The starting design was a nanobody (VHH) modelled against a sequence from the Georgenia ATP-dependent DNA helicase RecG, where it sat across several strands and their neighbouring loops.

Target sequence: MAEAPSRRRTRVVGVLVAVTYRPSGSPVGLVGRLTDGRTEVDLVWLGRREIPGIAPGRRLVAEGVVYTGGLRPTIFNPAYRLLREDS

Starting design: QVQLVETGGGLVQPGGSLRLSCTASGFFILVFDMNWVRQAPGKGLEWLSSIDAIEDTLTYADSVKGRFTISRDNAKNTLYLQMNSLQPDDTAVYFCARTGYFIGDGGKPYWGQGTQVTVSS

A model of the two together, with the target as the first chain:
């Protein structure tokens, strides 16, 4: 069986552990590293400097095509929603 | 390494109560759908209850609705099942299960080893 290509839309839930902005180099944009406690995926919002509520410690759901050709699985310009903070 | 460990089973009389715990390691339960299932002697698996990772929605099988309550403590990375009004036909091995997949489609479920609950006079 052939491995499914990295082009499938995927829904992921996790906690942001890092948020950085990359003003030079490629890609230019806001990068959020999302983890489930075992693995990580990068969420990259191209052309954005800040997104309200996108900060370390926030839980969110993201959806998009997972690109696996780089150092880490990456979703560019994901559809996303910030989830309820754990209390 | 992903691990789920159920505890809290035991022998209880009809009408009694137990609280089961499932402690997870190697991942955050907060970001997965978490489930309780059971297997009675000689039977297949029966889904009992879930908590949804996105909306925190609690769902229950009709057979346990009103008697069982699912909850979690994210700081302890632990899932709970409070079981009240237990009857002999609740006798089973109870498992917690993580479902959903963080990266990509169709990751496999992870299960604990189970904990025995016996309801008998």

Residues are numbered sequentially along each chain, not by an antibody scheme. The binder's CDR1 lay against target Asp36, Gly37 and Arg59, with binder Val31 reaching target Val13 and Gly14. CDR2 formed salt bridges with target Arg59, Arg81 and Arg84, while CDR3 rested Phe102 and Ile103 on the surface around target Val12 and Val41. All structures and changes in binding described here were computed, not measured. Each trial was compared with the working design, the best variant up to that point.

In trial 1, Gly104→Asp in CDR3 left the ranking about the same. Glycine had made no steady contact, and the aspartate formed a salt bridge with target Arg38. The cost of shedding water from the two charges may have offset their attraction. The mutation was not kept.

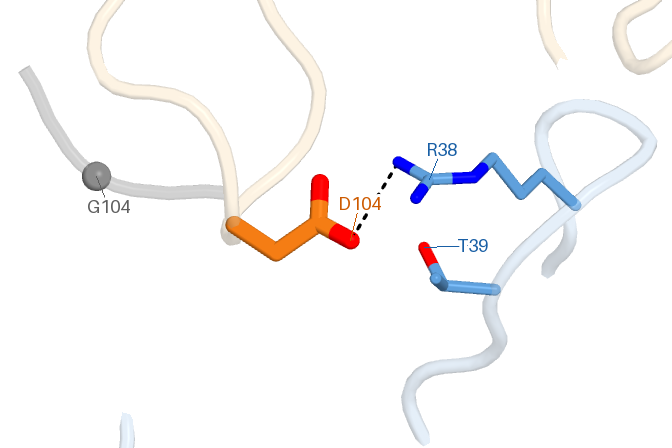
Gly104→Asp, with the earlier binder laid onto the new pose: old residue in gray, new side chain in orange, and target Arg38 and Thr39 in blue. Dashes in these pictures mark polar contacts in a single prediction; some don't hold up in repeat predictions, and the text doesn't count them.

Val31→Leu in CDR1, trial 2, ranked far worse and was discarded. Valine had fitted among target Val13, Gly14, Asp36 and Arg59, whereas the leucine variant could not be placed reliably. The space was probably too tight for a longer side chain.

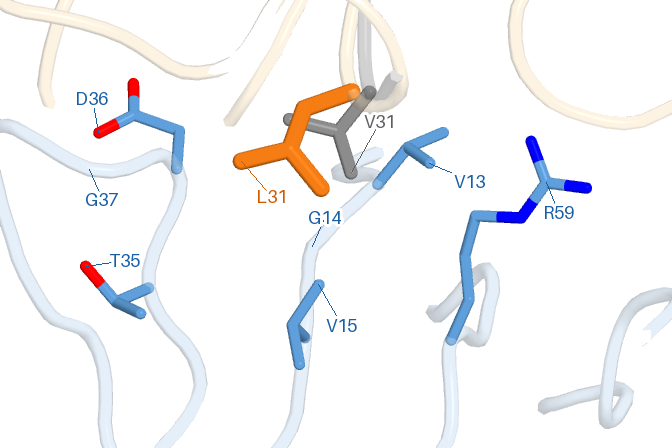
Val31→Leu laid onto the earlier pose, with target Val13, Gly14, Asp36 and Arg59.

With Phe28→Gly in trial 3, computed binding went down sharply. This CDR1 phenylalanine had covered target Asp36 and Gly37, and its backbone had hydrogen-bonded to that of Asp36. No dependable pose emerged with glycine, which presumably both removed the packing and loosened the loop. Phe28 stayed.

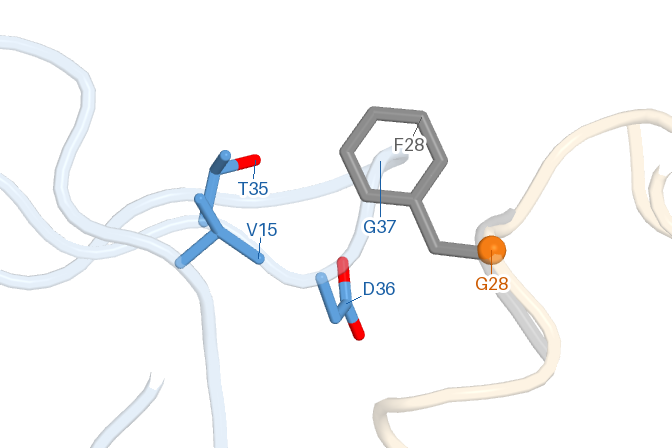
Phe28→Gly laid onto the earlier pose, with target Val15, Thr35, Asp36 and Gly37.

Trial 4, Leu30→Arg in CDR1, made little difference to predicted affinity. Like leucine, arginine lay against target Arg59. It gained a salt bridge to target Asp86 but brought positive charge near target Arg59 and Arg84, and binder Asp56 lost its bridge to Arg59. These effects apparently cancelled, and leucine was retained.

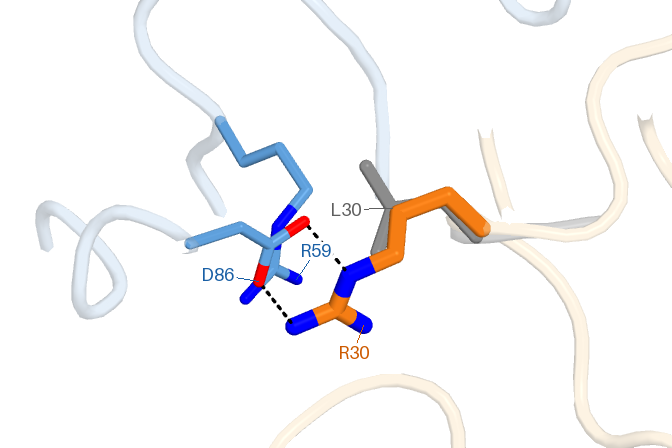
Leu30→Arg, with target Arg59 and Asp86.

Phe102→Gly in CDR3, trial 5, ranked far higher. The ring had spread over target Val12, Val13, Leu34 to Asp36 and Thr39 to Val41. Glycine instead formed a backbone-to-backbone hydrogen bond with target Val13. Binder Tyr101 now lay on target Arg11 and Val13 and hydrogen-bonded to Arg11, while binder Ile103 took over much of the vacated surface. A few contacts were lost, including the bridge from binder Asp56 to target Arg84. Despite its extensive packing, the ring had probably held the loop's backbone away from the target strand. This variant became the working design.

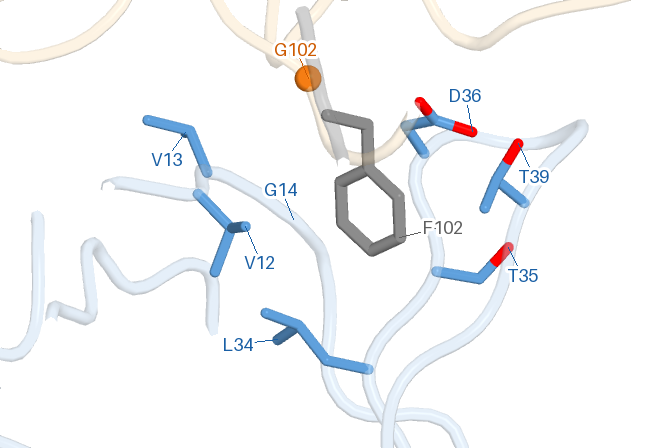
Phe102→Gly, with target Val12, Val13, Leu34, Asp36 and Thr39.

In trial 6, Tyr101→Asp lowered predicted affinity. Aspartate formed a salt bridge with target Arg11 but gave up tyrosine's hydrogen bond and its packing against target Arg11 and Val13. Covering that surface seemed to be worth more than pairing the charge, and Tyr101 was kept.

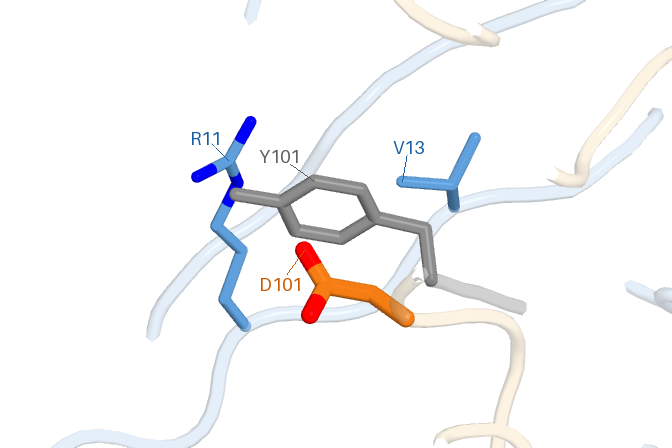
Tyr101→Asp, with target Arg11 and Val13.

Trial 7, Phe32→Tyr in CDR1, ranked worse and was set aside. Both rings rested on target Asp36, and tyrosine added a hydrogen bond to it. The contacts did not explain the decline, although burying a hydroxyl can cost more than its bond returns.

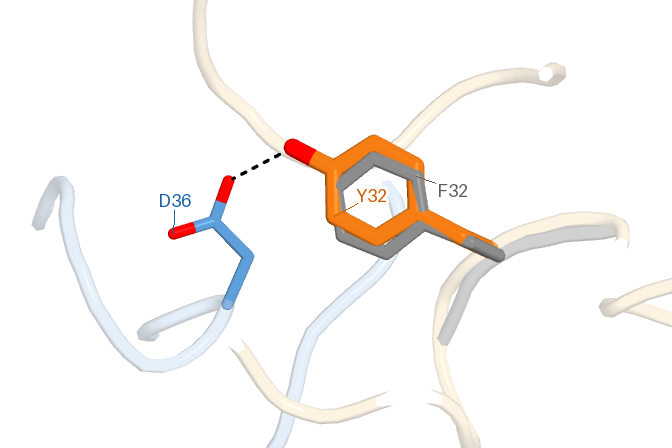
Phe32→Tyr, with target Asp36.

After Phe28→Asn in trial 8, computed binding went down. The main-chain hydrogen bond with target Asp36 survived, but the packing over target Asp36 and Gly37 did not. Together with the glycine result, this suggested that the ring itself contributed. The working design was unchanged.

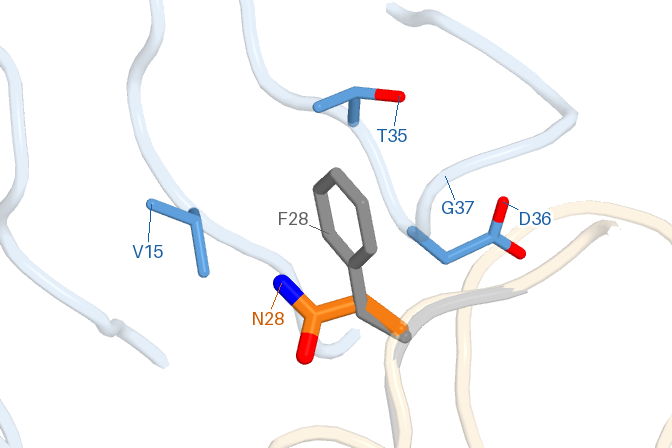
Phe28→Asn, with target Val15, Thr35, Asp36 and Gly37.

Tyr110→Phe in CDR3, trial 9, ranked about level with the working design and was not adopted. Neither residue engaged the target steadily, so the hydroxyl probably had little role at the interface.

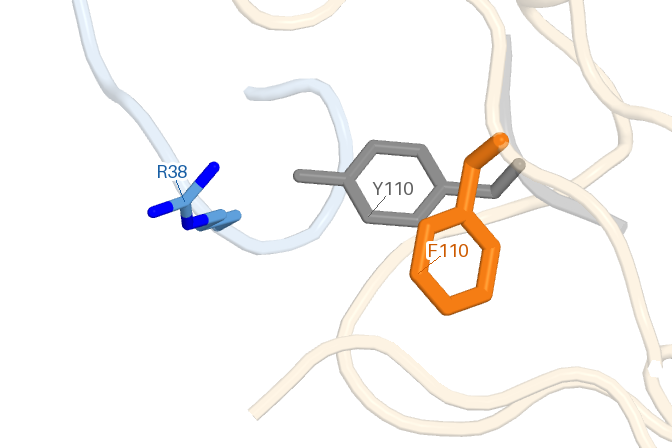
Tyr110→Phe, with target Arg38.

In trial 10, Phe27→Gln in CDR1 ranked far lower and was dropped. Phenylalanine had only grazed target Asp36 and Gly37, and glutamine brushed these and target Arg38 just as lightly. However, binder Gly102 lost its backbone bond to target Val13. The ring may have supported the binder's loop structure, which would explain an effect beyond its own contacts.

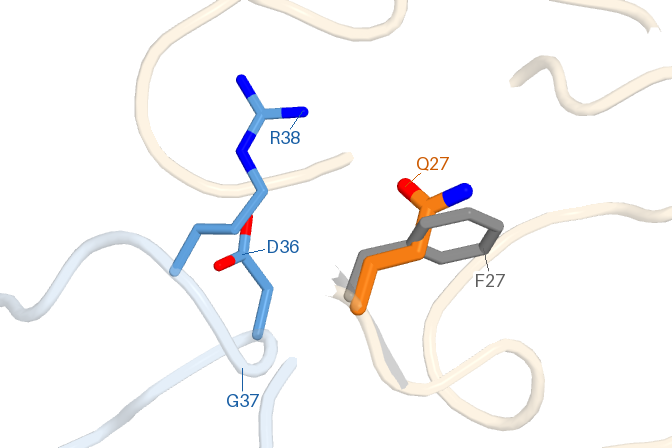
Phe27→Gln, with target Asp36, Gly37 and Arg38.

Trial 11 introduced Ala53→Glu in CDR2, and predicted affinity was much lower. The alanine backbone had hydrogen-bonded to target Arg59. Glutamate, despite its complementary charge, made only glancing contact with target Arg59 and Leu83, and binder Tyr101 lost its hold on target Arg11 and Val13. The larger side chain probably shifted the binder. Alanine remained.

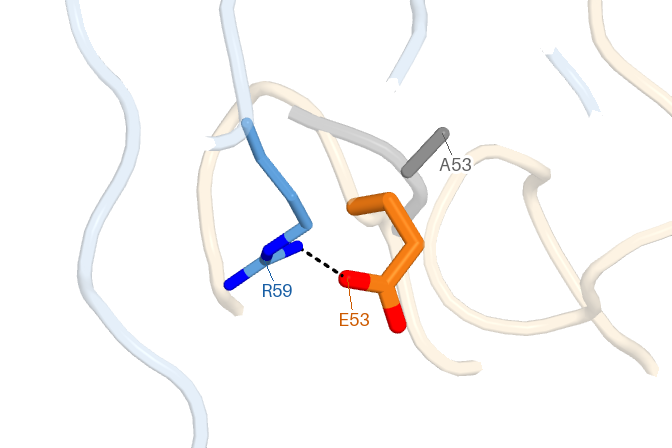
Ala53→Glu, with target Arg59.

Phe32→Asp, trial 12, ranked far worse and was rejected. The ring had rested on target Asp36, and the variant found no convincing pose, plausibly because two carboxylates would repel there. Given the tyrosine result, this position appeared to prefer a wholly nonpolar ring.

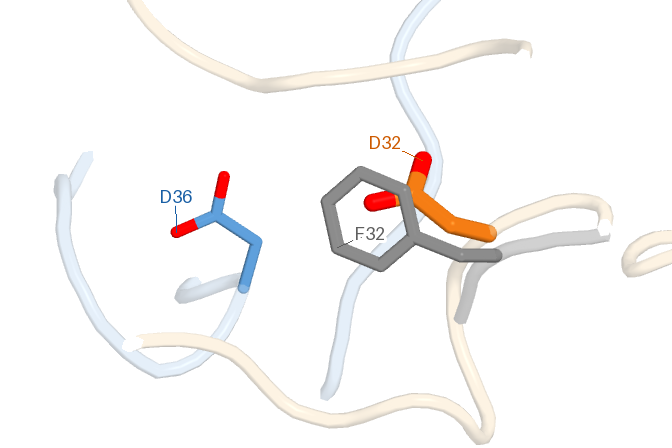
Phe32→Asp laid onto the earlier pose, with target Asp36.

With Ile54→Gln in CDR2, trial 13, computed binding fell steeply. Isoleucine had nestled against target Val13 and Leu83 in the working design, while the variant's placement was uncertain. A polar amide was presumably a poor match for that hydrophobic patch, and Ile54 was retained.

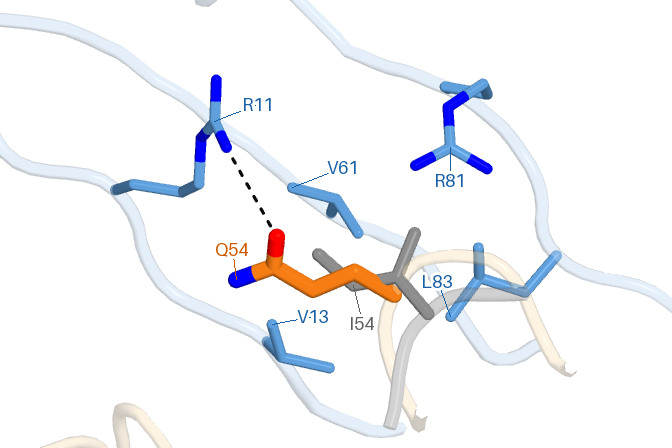
Ile54→Gln laid onto the earlier pose, with target Arg11, Val13, Val61, Arg81 and Leu83.

In trial 14, Ile103→Thr in CDR3 left predicted affinity essentially unchanged. Threonine kept much of isoleucine's footprint but no longer packed against target Val12 or Thr39. It added hydrogen bonds to target Asp36 and Thr39, and the backbone of binder Gly104 also bonded to Thr39. Polar contacts seemed to compensate for lost packing on this mixed surface. The mutation was not carried forward.

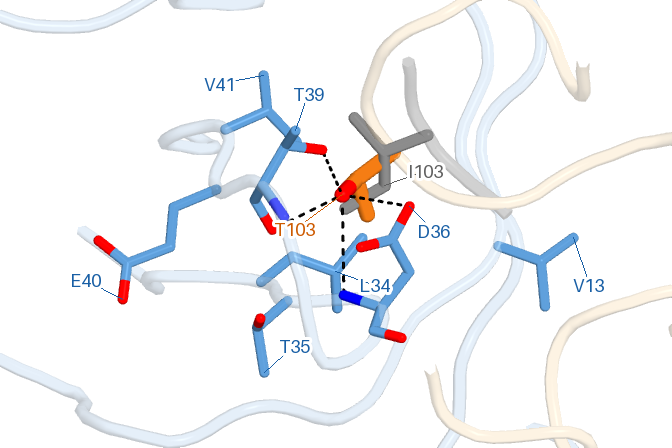
Ile103→Thr, with target Leu34, Thr35, Asp36, Thr39 and Val41.

Trial 15, Asp56→Trp in CDR2, ranked better. Aspartate had formed a salt bridge with target Arg59, whereas tryptophan lay across target Arg59, Arg84, Glu85 and Asp86. Target Arg59 gained a hydrogen bond to the backbone of binder Ile54, lost one to binder Leu30, and no longer sat near the like charge of binder Arg72. Indole rings pack well against arginine, and this broad contact probably outweighed the ion pair. The variant became the working design, with Gly102 retained.

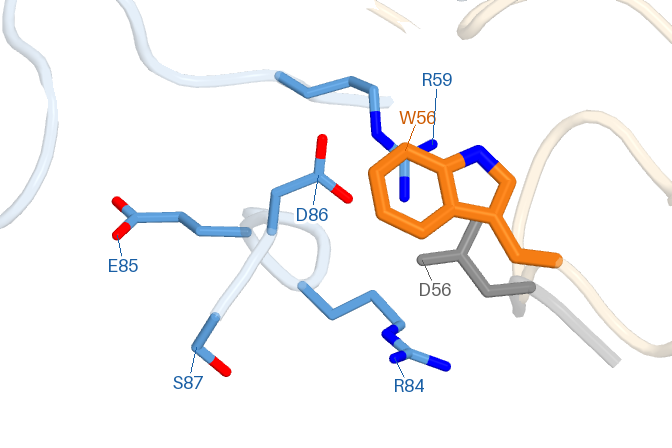
Asp56→Trp, with target Arg59, Arg84, Glu85 and Asp86.

Gly102→Pro in trial 16 gave lower predicted affinity and was not kept. Proline, which has no backbone NH, lost the hydrogen bond with target Val13 and only skimmed target Val12 and Asp36. New packing of binder Tyr101 against target Val12 did not make up the difference. As with phenylalanine, the missing backbone pairing was the likely weakness.

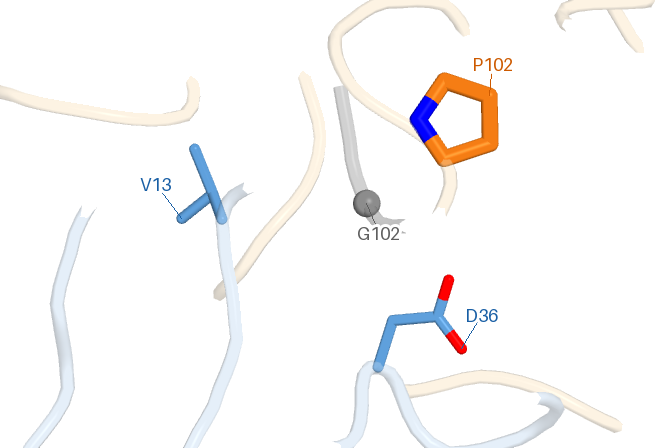
Gly102→Pro, with target Val13 and Asp36.

In trial 17, Trp56→Gln ranked far lower. Glutamine scarcely reached target Arg59 and Arg84, and the backbone bonds from binder Ile54 to target Arg59 and from binder Gly102 to target Val13 both disappeared. The substitution appeared to unsettle the wider interface, and tryptophan stayed.

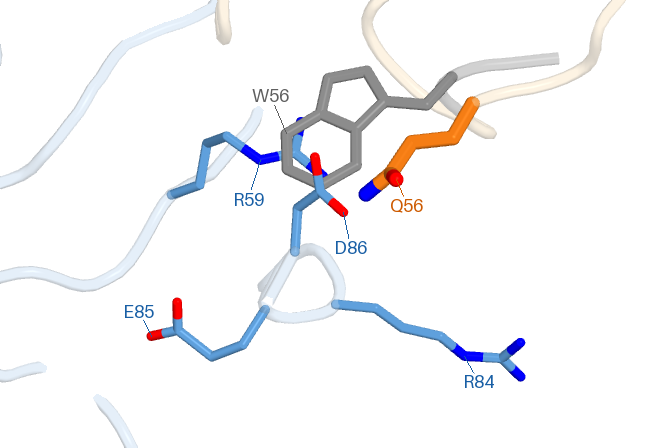
Trp56→Gln, with target Arg59, Arg84, Glu85 and Asp86.

Trial 18, Trp56→Glu, sent computed binding far down and was discarded. Glutamate formed salt bridges with target Arg59 and Arg84 but packed only against Arg59. Binder Ile54 lost its contacts with target Arg59 and Leu83, and binder Arg72 again lay near Arg59. As with aspartate, charge pairing seemed a poor substitute for the broad ring.

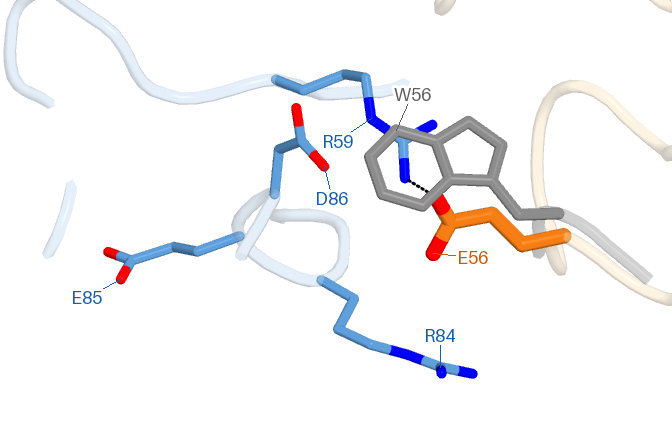
Trp56→Glu, with target Arg59, Arg84, Glu85 and Asp86.

Leu30→Tyr, trial 19, ranked worse and was not adopted. Both residues lay against target Arg59, and binder Phe28 gained contact with target Val15. The contacts offered no clear reason for the decline.

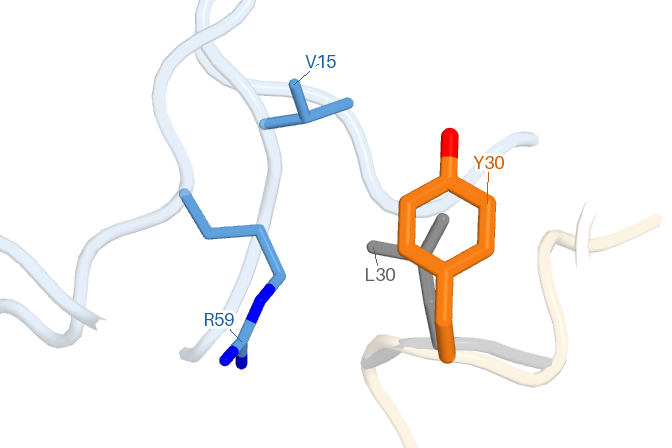
Leu30→Tyr, with target Val15 and Arg59.

The best design overall carried Phe102→Gly and Asp56→Trp. It ranked far better than the start, and its interface was predicted with confidence.

Final design: QVQLVETGGGLVQPGGSLRLSCTASGFFILVFDMNWVRQAPGKGLEWLSSIDAIEWTLTYADSVKGRFTISRDNAKNTLYLQMNSLQPDDTAVYFCARTGYGIGDGGKPYWGQGTQVTVSS

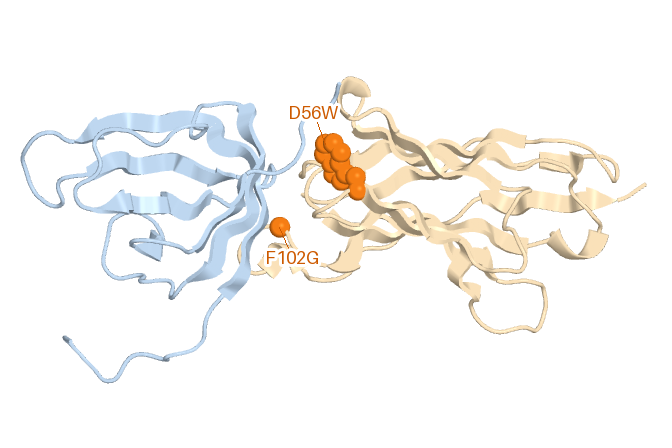
The final complex, with the target in pale blue, the binder in pale orange, and the changes Phe102→Gly and Asp56→Trp as orange spheres.

Against this target, the predictions favored close backbone contact supported by nonpolar packing. In CDR3, that meant glycine at 102 to pair with target Val13, tyrosine at 101 over target Arg11, and a β-branched residue, isoleucine or threonine, at 103. In CDR2, they favored a small residue at 53, a hydrophobic one at 54 and a broad aromatic ring at 56, against target Arg59 and Arg84 to Asp86. In CDR1, they favored phenylalanine at 27, 28 and 32 near the target's Asp36 loop and a compact valine at 31, while position 30 accepted leucine or arginine more readily than tyrosine. They disfavored added bulk at binder positions 31, 53 and 102, and polar replacements for the interface rings or Ile54. Although the site was rich in arginine, none of the acidic substitutions tried improved predicted binding.